# Nanobody replacements against a bacterial CBS domain-containing protein

The target was a bacterial CBS domain-containing protein.

Target sequence: MDPKKTQIKDIMQAQVKTISAKTPIEAAAQMMYEQKVSSLIIEPVDERDSFGILTRKDVIEALIIDRMLEFPQLVEDVMSKPAITASGNLSIENCLKLMRMAGTRRLPVVDGTKLTGIISNTDIFISYFRKS

Starting nanobody: QVQLVESGGGLVQAGGSLRLSCAASGFTSSNLIFAWYRQAPGKEREWVAAIRLRTGSPRYADSVKGRFTISRDNAKNTVYLQMNSLKPEDTAVYYCNVDAKRIYEGWKEYWGQGTQVTVSA

The two are predicted to dock like this:
């Protein structure tokens, strides 16, 4: 793999799980568990809106540490929005730099406004060892 | 950066009213819970009331239910605590507190410097 040339669209997870911003956080946790995913994407409601992202860390902290004075919590209360996104055309090297700048190990991958996948540092790590 | 500035404290006779304000700036999200805490001399800080900014849904400690009302003005990024039927035991420094979910960094608490409320018998 050449990290300056290999594009993230070629190594990313194209099957992305999404969830409604209005979903209770407990249900989001259950979905992550059942679908075996570490993050869920919240799609923009229109062209003027941004993506959101919800991670396992966000969910577990909300359930165990952040009691929120007994307020009910929805995905929209816990997610990161706006999420920083990546173009599928980015090189691995530039994607890693973007992850470092954003302080995250995963980014939604978009083509214009269309969600096409999710890229993680695990995807990049695995691709480093691929010989073909 | 986040700043919280309380105002509206003062001296009032028992049975009177005061309105506290907490003006907030520097937030990057509307995903906030505002709370009022108070601390009387020699006592631990205690929670008084809270409001989720997005919905306006309020919560109150039992000791203030029916006497205090928390409200919001989203246009001014300001939360209010209307304190009616004040008692000498309400005497304390009142602190504004915000729990905010930060993008990619988890939750963080922010505190104001406090405003003194003194209720004379």
């Amino acid at each position: 793999m050449d990290p300056k040339k290999t594009q993230i669209k070629d190594i990313m997870q194209a099957q992305v799980k999404t969830i409604s911003a209005k979903t209770p956080i407990e249900a989001a946790a259950q979905m992550m568990y059942e679908q075996k995913v570490s993050s869920l994407i919240i799609e923009p409601v229109d062209e003027r809106d941004s993506f959101g992202i919800l991670t396992r860390k966000d969910v577990i902290e909300a359930l165990i540490i952040d009691r929120m004075l007994e307020f009910p919590q929805l995905v929209e209360d816990v997610m990161s929005k706006p999420a920083i996104t990546a173009s599928g055309n980015l090189s691995i090297e530039n994607c890693l730099k973007l992850m470092r700048m954003a302080g995250t190990r995963r980014l939604p991958v978009v083509d214009g406004t269309k969600l096409t996948g999710i890229i993680s540092n695990t995807d990049i790590f695995i691709s480093y060892f691929r010989k073909s | 950066q986040v700043q919280l500035v309380e105002s509206g404290g003062g001296l009032v006779q028992a049975g009177g009213s005061l309105r506290l304000s907490c003006a907030a700036s520097g937030f990057t999200s509307s995903n906030l819970i505002f709370a009022w805490y108070r601390q009387a001399p020699g006592k631990e800080r205690e929670w008084v009331a809270a409001i989720r900014l997005r919905t306006g849904s309020p919560r109150y400690a039992d000791s203030v239910k029916g006497r205090f009302t928390i409200s919001r003005d989203n246009a001014k990024n300001t939360v209010y605590l209307q304190m009616n039927s004040l008692k000498p035991e309400d005497t304390a420094v009142y602190y504004c507190n915000v729990d905010a979910k930060r993008i990619y960094e988890g939750w963080k608490e922010y505190w104001g410097q406090g405003t003194q409320v003194t209720v004379s018998a």

Every structure and outcome described here reflects how a prediction model saw the interface, and none was measured at the bench.

## CDR3 and the target surfaces around Ser80 and Asp66

The starting nanobody was the first template, the design against which each mutant was compared. The first mutant carried Tyr104Arg in CDR3. The tyrosine lay against target Ile53, Ser80, Ile84 and Thr104, used its own backbone to hydrogen-bond to Ser80, and also bonded to the backbone of Ile84. The replacement was predicted to be severely damaging. The nanobody could no longer be placed reliably on the target, probably because a flexible, charged side chain was a poor substitute for a ring in this partly nonpolar site.

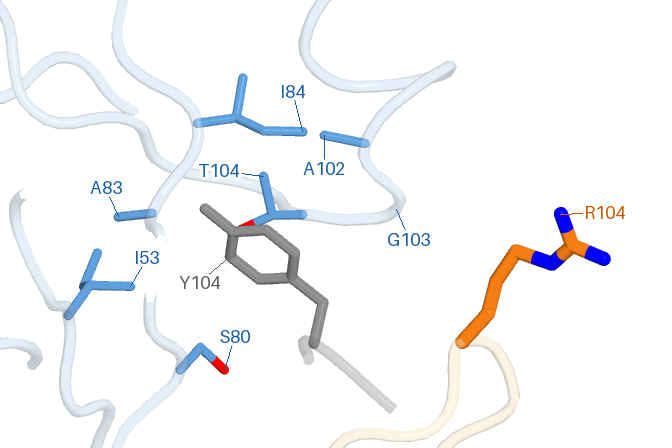
Tyr104Arg laid onto the template's pose near target Ile53, Ser80, Ile84 and Thr104, with the old side chain gray, the new one orange and target residues blue. The close-ups each come from a single predicted structure, whose polar contacts are dashed; only those that persist from model to model count as bonds in the text.

Arg59Met/Tyr104Met put methionine at the same position and also replaced a CDR2 arginine that rested on target Phe71. The modelled interface deteriorated sharply, leaving no dependable binding arrangement. Hydrophobicity alone may have been insufficient at binder position 104, although the loss of Arg59 could have contributed.

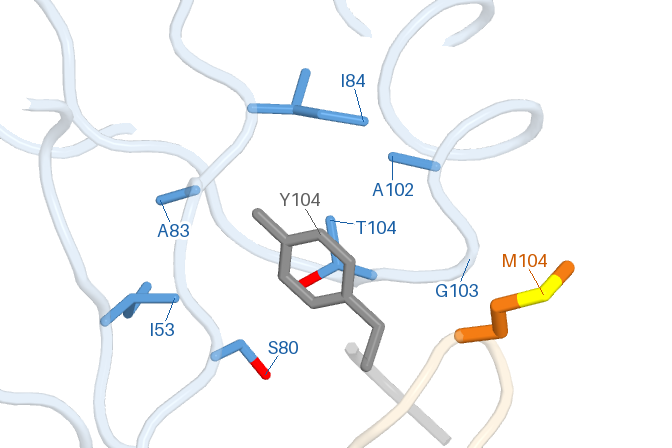
Tyr104Met superimposed on the template's pose, with target Ile53, Ser80, Ile84 and Thr104.

Next came Asn31Lys/Tyr104Phe/Gly106His, which kept the aromatic ring but removed its hydroxyl. In CDR1, Asn31 touched target Asp77 and hydrogen-bonded to its backbone, while binder Gly106 had no consistent partner. This mutant was predicted to bind much more weakly, and its position on the target was uncertain. Phenylalanine cannot make tyrosine's side-chain hydrogen bond, which offered one explanation. A lost asparagine contact or a loop constrained by removal of its glycine could equally have mattered.

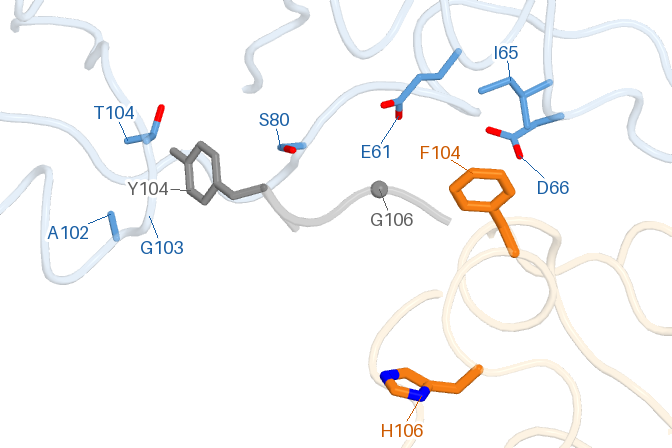
Tyr104Phe and Gly106His overlaid on the template's pose beside target Glu61, Ile65, Asp66, Ser80 and Thr104.

Trp107Ala trimmed a CDR3 side chain that hydrogen-bonded to target Asp66 and leaned on both Asp66 and Met68. It was predicted to diminish binding greatly. No trustworthy complex emerged from which to read the alanine's contacts. In this template, the indole apparently helped seat the loop, through its contacts or its influence on loop shape.

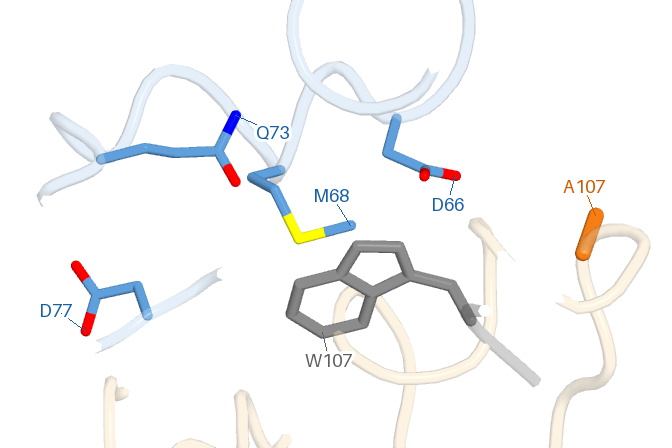
Trp107Ala laid onto the template's pose, with target Asp66, Met68, Gln73 and Asp77.

Ile103Asn exchanged a nonpolar CDR3 side chain, which touched target Lys81, for a polar one of similar size. The replacement was predicted to be advantageous. Asparagine nestled against target Ser80 and Lys81 and hydrogen-bonded to the backbones of Lys81 and Pro82. Its amide presumably satisfied exposed main-chain groups that isoleucine could only cover. This mutant became the template.

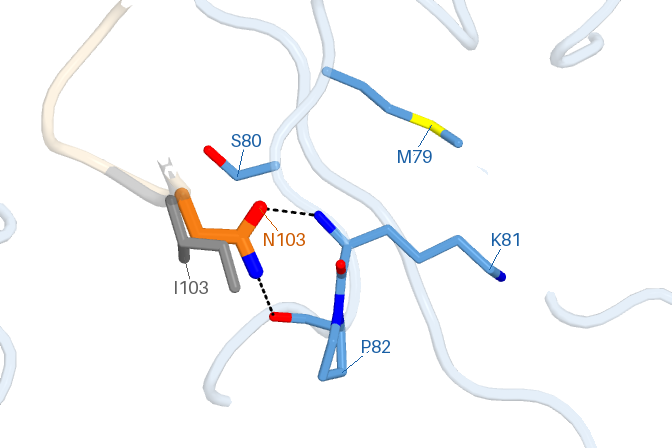
Ile103Asn beside target Met79, Ser80, Lys81 and Pro82.

## The acidic patch at target Glu76 and Asp77

Arg52His/Arg54Thr/Asp99Gln altered CDR2 and the base of CDR3. Binder Arg52 lay against target Phe71 and Asp77 and formed a salt bridge with the latter, while binder Arg54 paired with both Glu76 and Asp77. Binder Asp99 only grazed target Arg67. The combination was predicted to be tolerated, with no clear gain, and the template was kept.

The nanobody had shifted, however. His52 touched target Glu76 and Asp77 and bonded to the Glu76 backbone, Thr54 had no stable partner, and Gln99 met target Arg67. Binder Tyr37 gained a hydrogen bond to target Glu70, and binder Ile33 traded target Met68 for Asp77. Meanwhile, binder Arg59 left target Phe71, and binder Arg45 approached the similarly charged target Arg67. The gains and losses seem to have roughly cancelled.

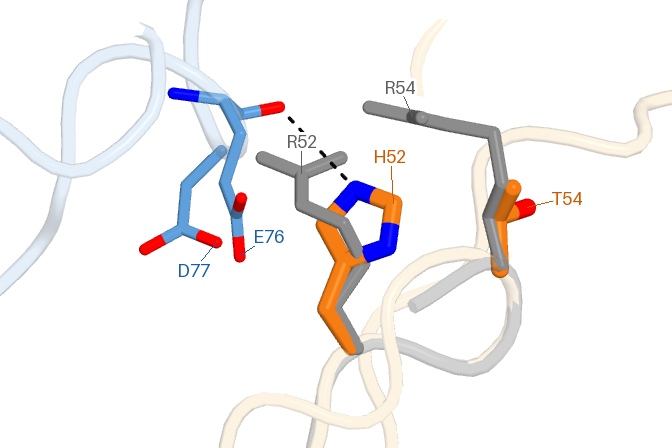
Arg52His and Arg54Thr near target Glu76 and Asp77, with the earlier binder laid onto the new pose.

Arg52Ile changed only the arginine that spanned target Phe71 and Asp77. This mutant was predicted to bind more weakly. Isoleucine still reached the phenylalanine but lost all contact with the aspartate. A polar partner for the acidic patch therefore seemed useful here, a role that histidine may have partly filled in the shifted complex.

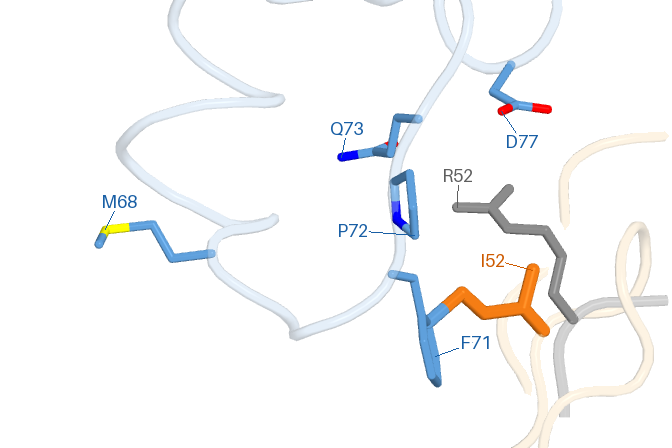
Arg52Ile with target Met68, Phe71, Pro72, Gln73 and Asp77.

Arg54Trp/Asn103Trp placed indoles where the binder had formed salt bridges to target Glu76 and Asp77 and hydrogen bonds to the backbones of target Lys81 and Pro82. The modelled interface deteriorated badly, and no convincing placement remained. Tryptophan lacks arginine's charge and is much bulkier than asparagine, so either replacement could have been responsible.

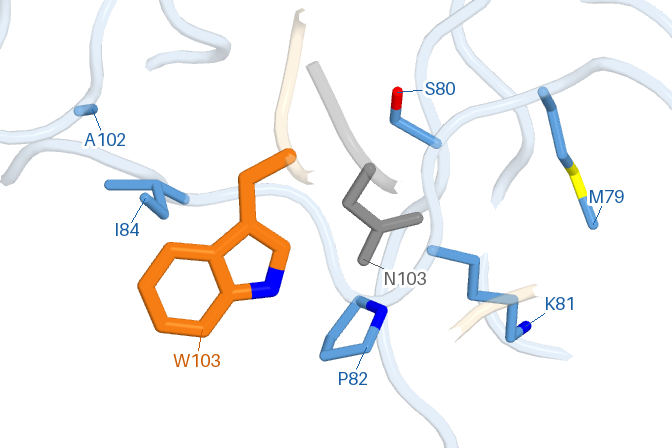
Asn103Trp near target Met79, Ser80, Lys81, Pro82 and Ile84.

In Asn31Arg/Asp99Leu, the residues replaced were the CDR1 asparagine bonded to the backbone of target Asp77 and the CDR3 aspartate that brushed target Arg67. Together they were predicted to boost binding. Arg31 stayed against target Asp77 and reached the backbone of Met79 with a hydrogen bond, while Leu99 settled on target Ile65. A longer, positive donor plausibly suited this acidic region, and leucine supplied nonpolar surface in place of a negative charge. Their contributions could not be separated, and both joined Asn103 in the template.

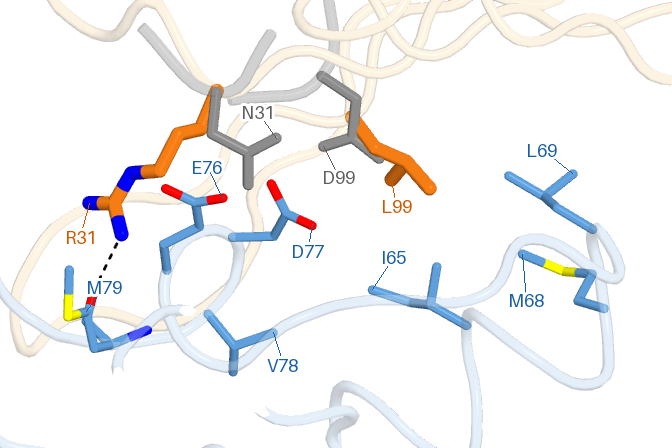
Asn31Arg and Asp99Leu with target Ile65, Met68, Asp77 and Met79.

## CDR3 against target Ile84 and Ile65

Tyr104Gln substituted an amide for the ring that still sat among target Ile53, Ser80, Ile84 and Thor104. It was predicted to be very damaging, and the mutant had no well-defined docking position. Glutamine can form hydrogen bonds but lacks a broad aromatic face. Taken with the earlier mutants, this suggested that the site favored tyrosine's combination of a rigid ring and a polar tip.

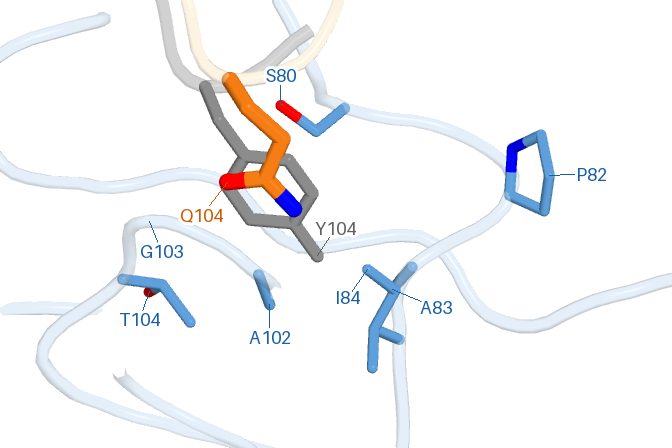
Tyr104Gln beside target Ser80, Pro82, Ile84 and Thr104.

The next mutant was Trp107Ala/Glu109Asp. In the current template, binder Trp107 rested on target Ile65, and binder Glu109 made no lasting contact. Binding was predicted to diminish, and the pair was dropped. Ala107 touched target Asp66, while Asp109 stayed out of the interface. Binder Ile33 and Lys101 picked up target Asp77, but binder Trp47 and Arg54 no longer pressed against target Leu69 and Glu76, respectively. Removal of the indole seemed the likelier cause, though it was not tested alone in this template.

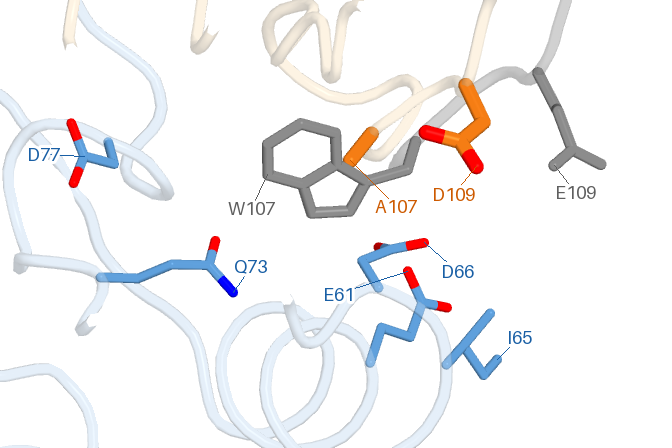
Trp107Ala and Glu109Asp with target Glu61, Ile65, Asp66, Gln73 and Asp77.

Pro58Thr/Arg102Gly/Trp107Ala again removed the indole from target Ile65, this time along with a CDR2 proline and a CDR3 arginine that had no regular target partners. The mutant was predicted to bind more tightly and became the template.

The new residues themselves explained little: Thr58 skimmed target Phe71, Ala107 scarcely reached target Asp66, and Gly102 remained unengaged. Elsewhere, binder Ile33, Arg52 and Leu99 gained contact with target Asp77, Leu74 and Asp66, respectively. Binder Trp47 left target Leu69, and binder Arg54 lost its packing against Glu76 and its salt bridge to Asp77. Removing a proline and adding a glycine may have let the loops settle differently, making the tryptophan dispensable, but no single replacement could be credited.

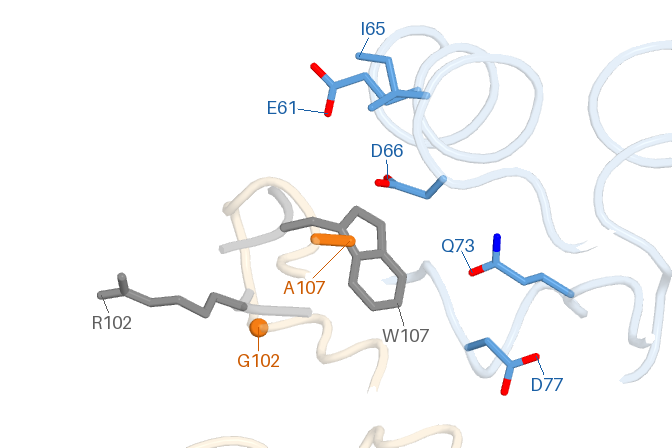
Trp107Ala and Arg102Gly with target Glu61, Ile65, Asp66, Gln73 and Asp77.

## The CDR1 edge and the CDR2 face at target Phe71

Ser30Asp/Glu109Asp changed binder residues in CDR1 and CDR3, neither of which had a persistent target contact. The pair was predicted to be tolerated, leaving binding about the same, and was not carried forward. Neither aspartate engaged the target, which probably explained the indifference.

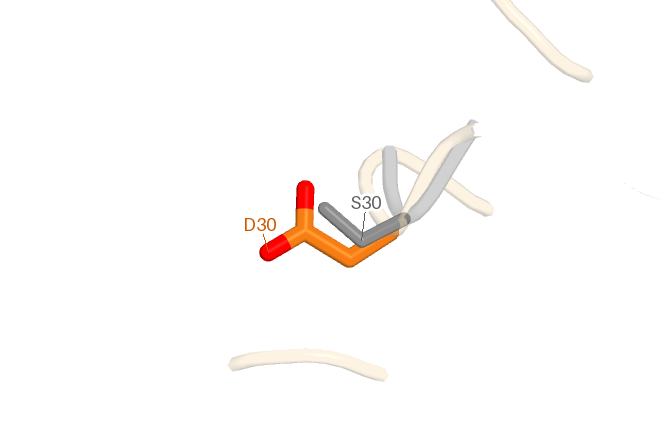
Ser30Asp, with no target residue close enough to be drawn.

Arg59Tyr replaced a CDR2 arginine that by now lay along target Glu70 and Phe71 and hydrogen-bonded to the Glu70 backbone. The modelled interface deteriorated. Tyrosine kept contact with target Phe71 and added Pro72, but it let go of Glu70. Ring packing apparently did not repay the loss of a hydrogen bond and of a positive charge beside an acidic residue.

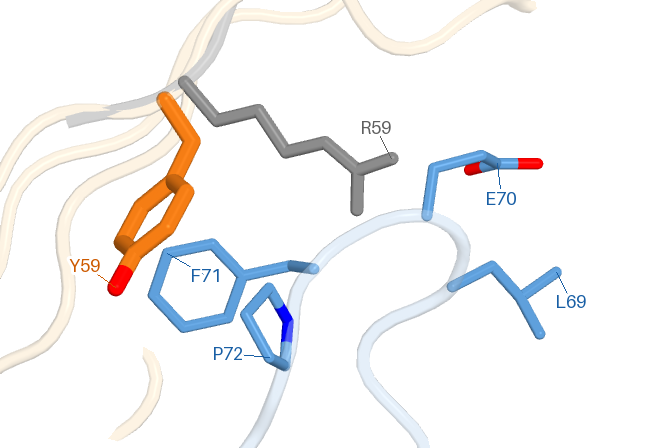
Arg59Tyr against target Leu69, Glu70, Phe71 and Pro72.

Arg52Met/Gly106Gln followed. In the template, binder Arg52 contacted target Phe71, Leu74, Glu76 and Asp77, with a hydrogen bond to the Pro72 backbone and a salt bridge to Asp77. Binder Gly106 lay just within reach of target Glu61. The pair was predicted to diminish binding sharply.

Met52 kept only its packing against target Phe71 and Asp77, binder Arg59 stopped leaning on target Glu70, and Gln106 remained marginal to target Glu61. As with isoleucine, a nonpolar residue at binder position 52 could not reproduce arginine's polar bonds. That was a likely cause, though replacing the glycine may also have strained CDR3.

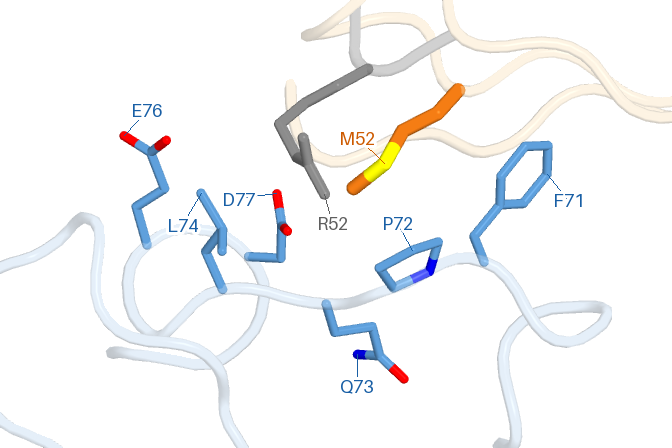
Arg52Met among target Phe71, Pro72, Leu74, Glu76 and Asp77.

Ser29Thr/Ser30Asp altered neighboring CDR1 serines that had no settled contact with the target. The modelled interface was essentially unchanged, and the template stood. The new side chains found no partners either, suggesting that this edge of the loop lay outside the binding surface.

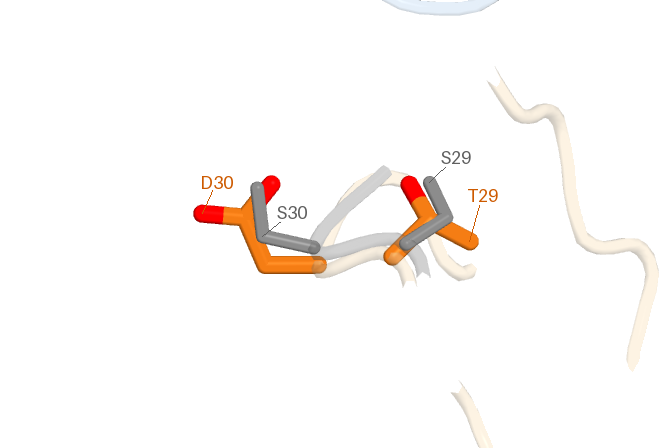
Ser29Thr and Ser30Asp, with no target residue near enough to show.

## The interface as a whole

The best design was Asn31Arg/Pro58Thr/Asp99Leu/Arg102Gly/Ile103Asn/Trp107Ala. Its interface was modelled with confidence, and it was predicted to bind far more tightly than the starting nanobody.

Final sequence: QVQLVESGGGLVQAGGSLRLSCAASGFTSSRLIFAWYRQAPGKEREWVAAIRLRTGSTRYADSVKGRFTISRDNAKNTVYLQMNSLKPEDTAVYYCNVLAKGNYEGAKEYWGQGTQVTVSA

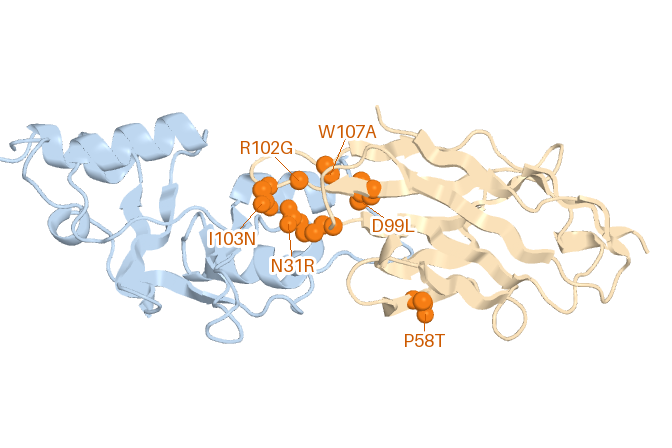
The whole final complex, with the target pale blue, the binder pale orange and side chains that differ from the start as orange spheres.

The predictions favored a binder that hydrogen-bonded to the target backbone from Val78 to Ile84. Binder Tyr104 appeared to be the anchor, while a small amide at binder position 103 suited the adjacent main chain better than isoleucine. Binder Arg31 bonded to the backbones of target Met79 and Lys81. Binder Lys101, which was never varied, bonded to the backbone of target Val78 and formed a salt bridge with target Asp58.

Around target Phe71, the predictions favored arginines at binder positions 52 and 59, where they could lie against the ring and still reach target Asp77 and the Glu70 backbone. Binder Ile33, Trp47, Ala50 and Leu99 supplied nonpolar packing nearby. Binder positions 29, 30 and 109 offered little leverage with the residues tried.

The predictions argued against replacing binder Tyr104, putting a nonpolar residue at 52 or tyrosine at 59, and introducing tryptophans at 54 and 103 together. Binder Gly106 was safest left alone, although it was never changed in isolation. Losing binder Trp107 was predicted to be damaging except alongside Pro58Thr and Arg102Gly, so the side chain favored there appeared to depend on the surrounding loops.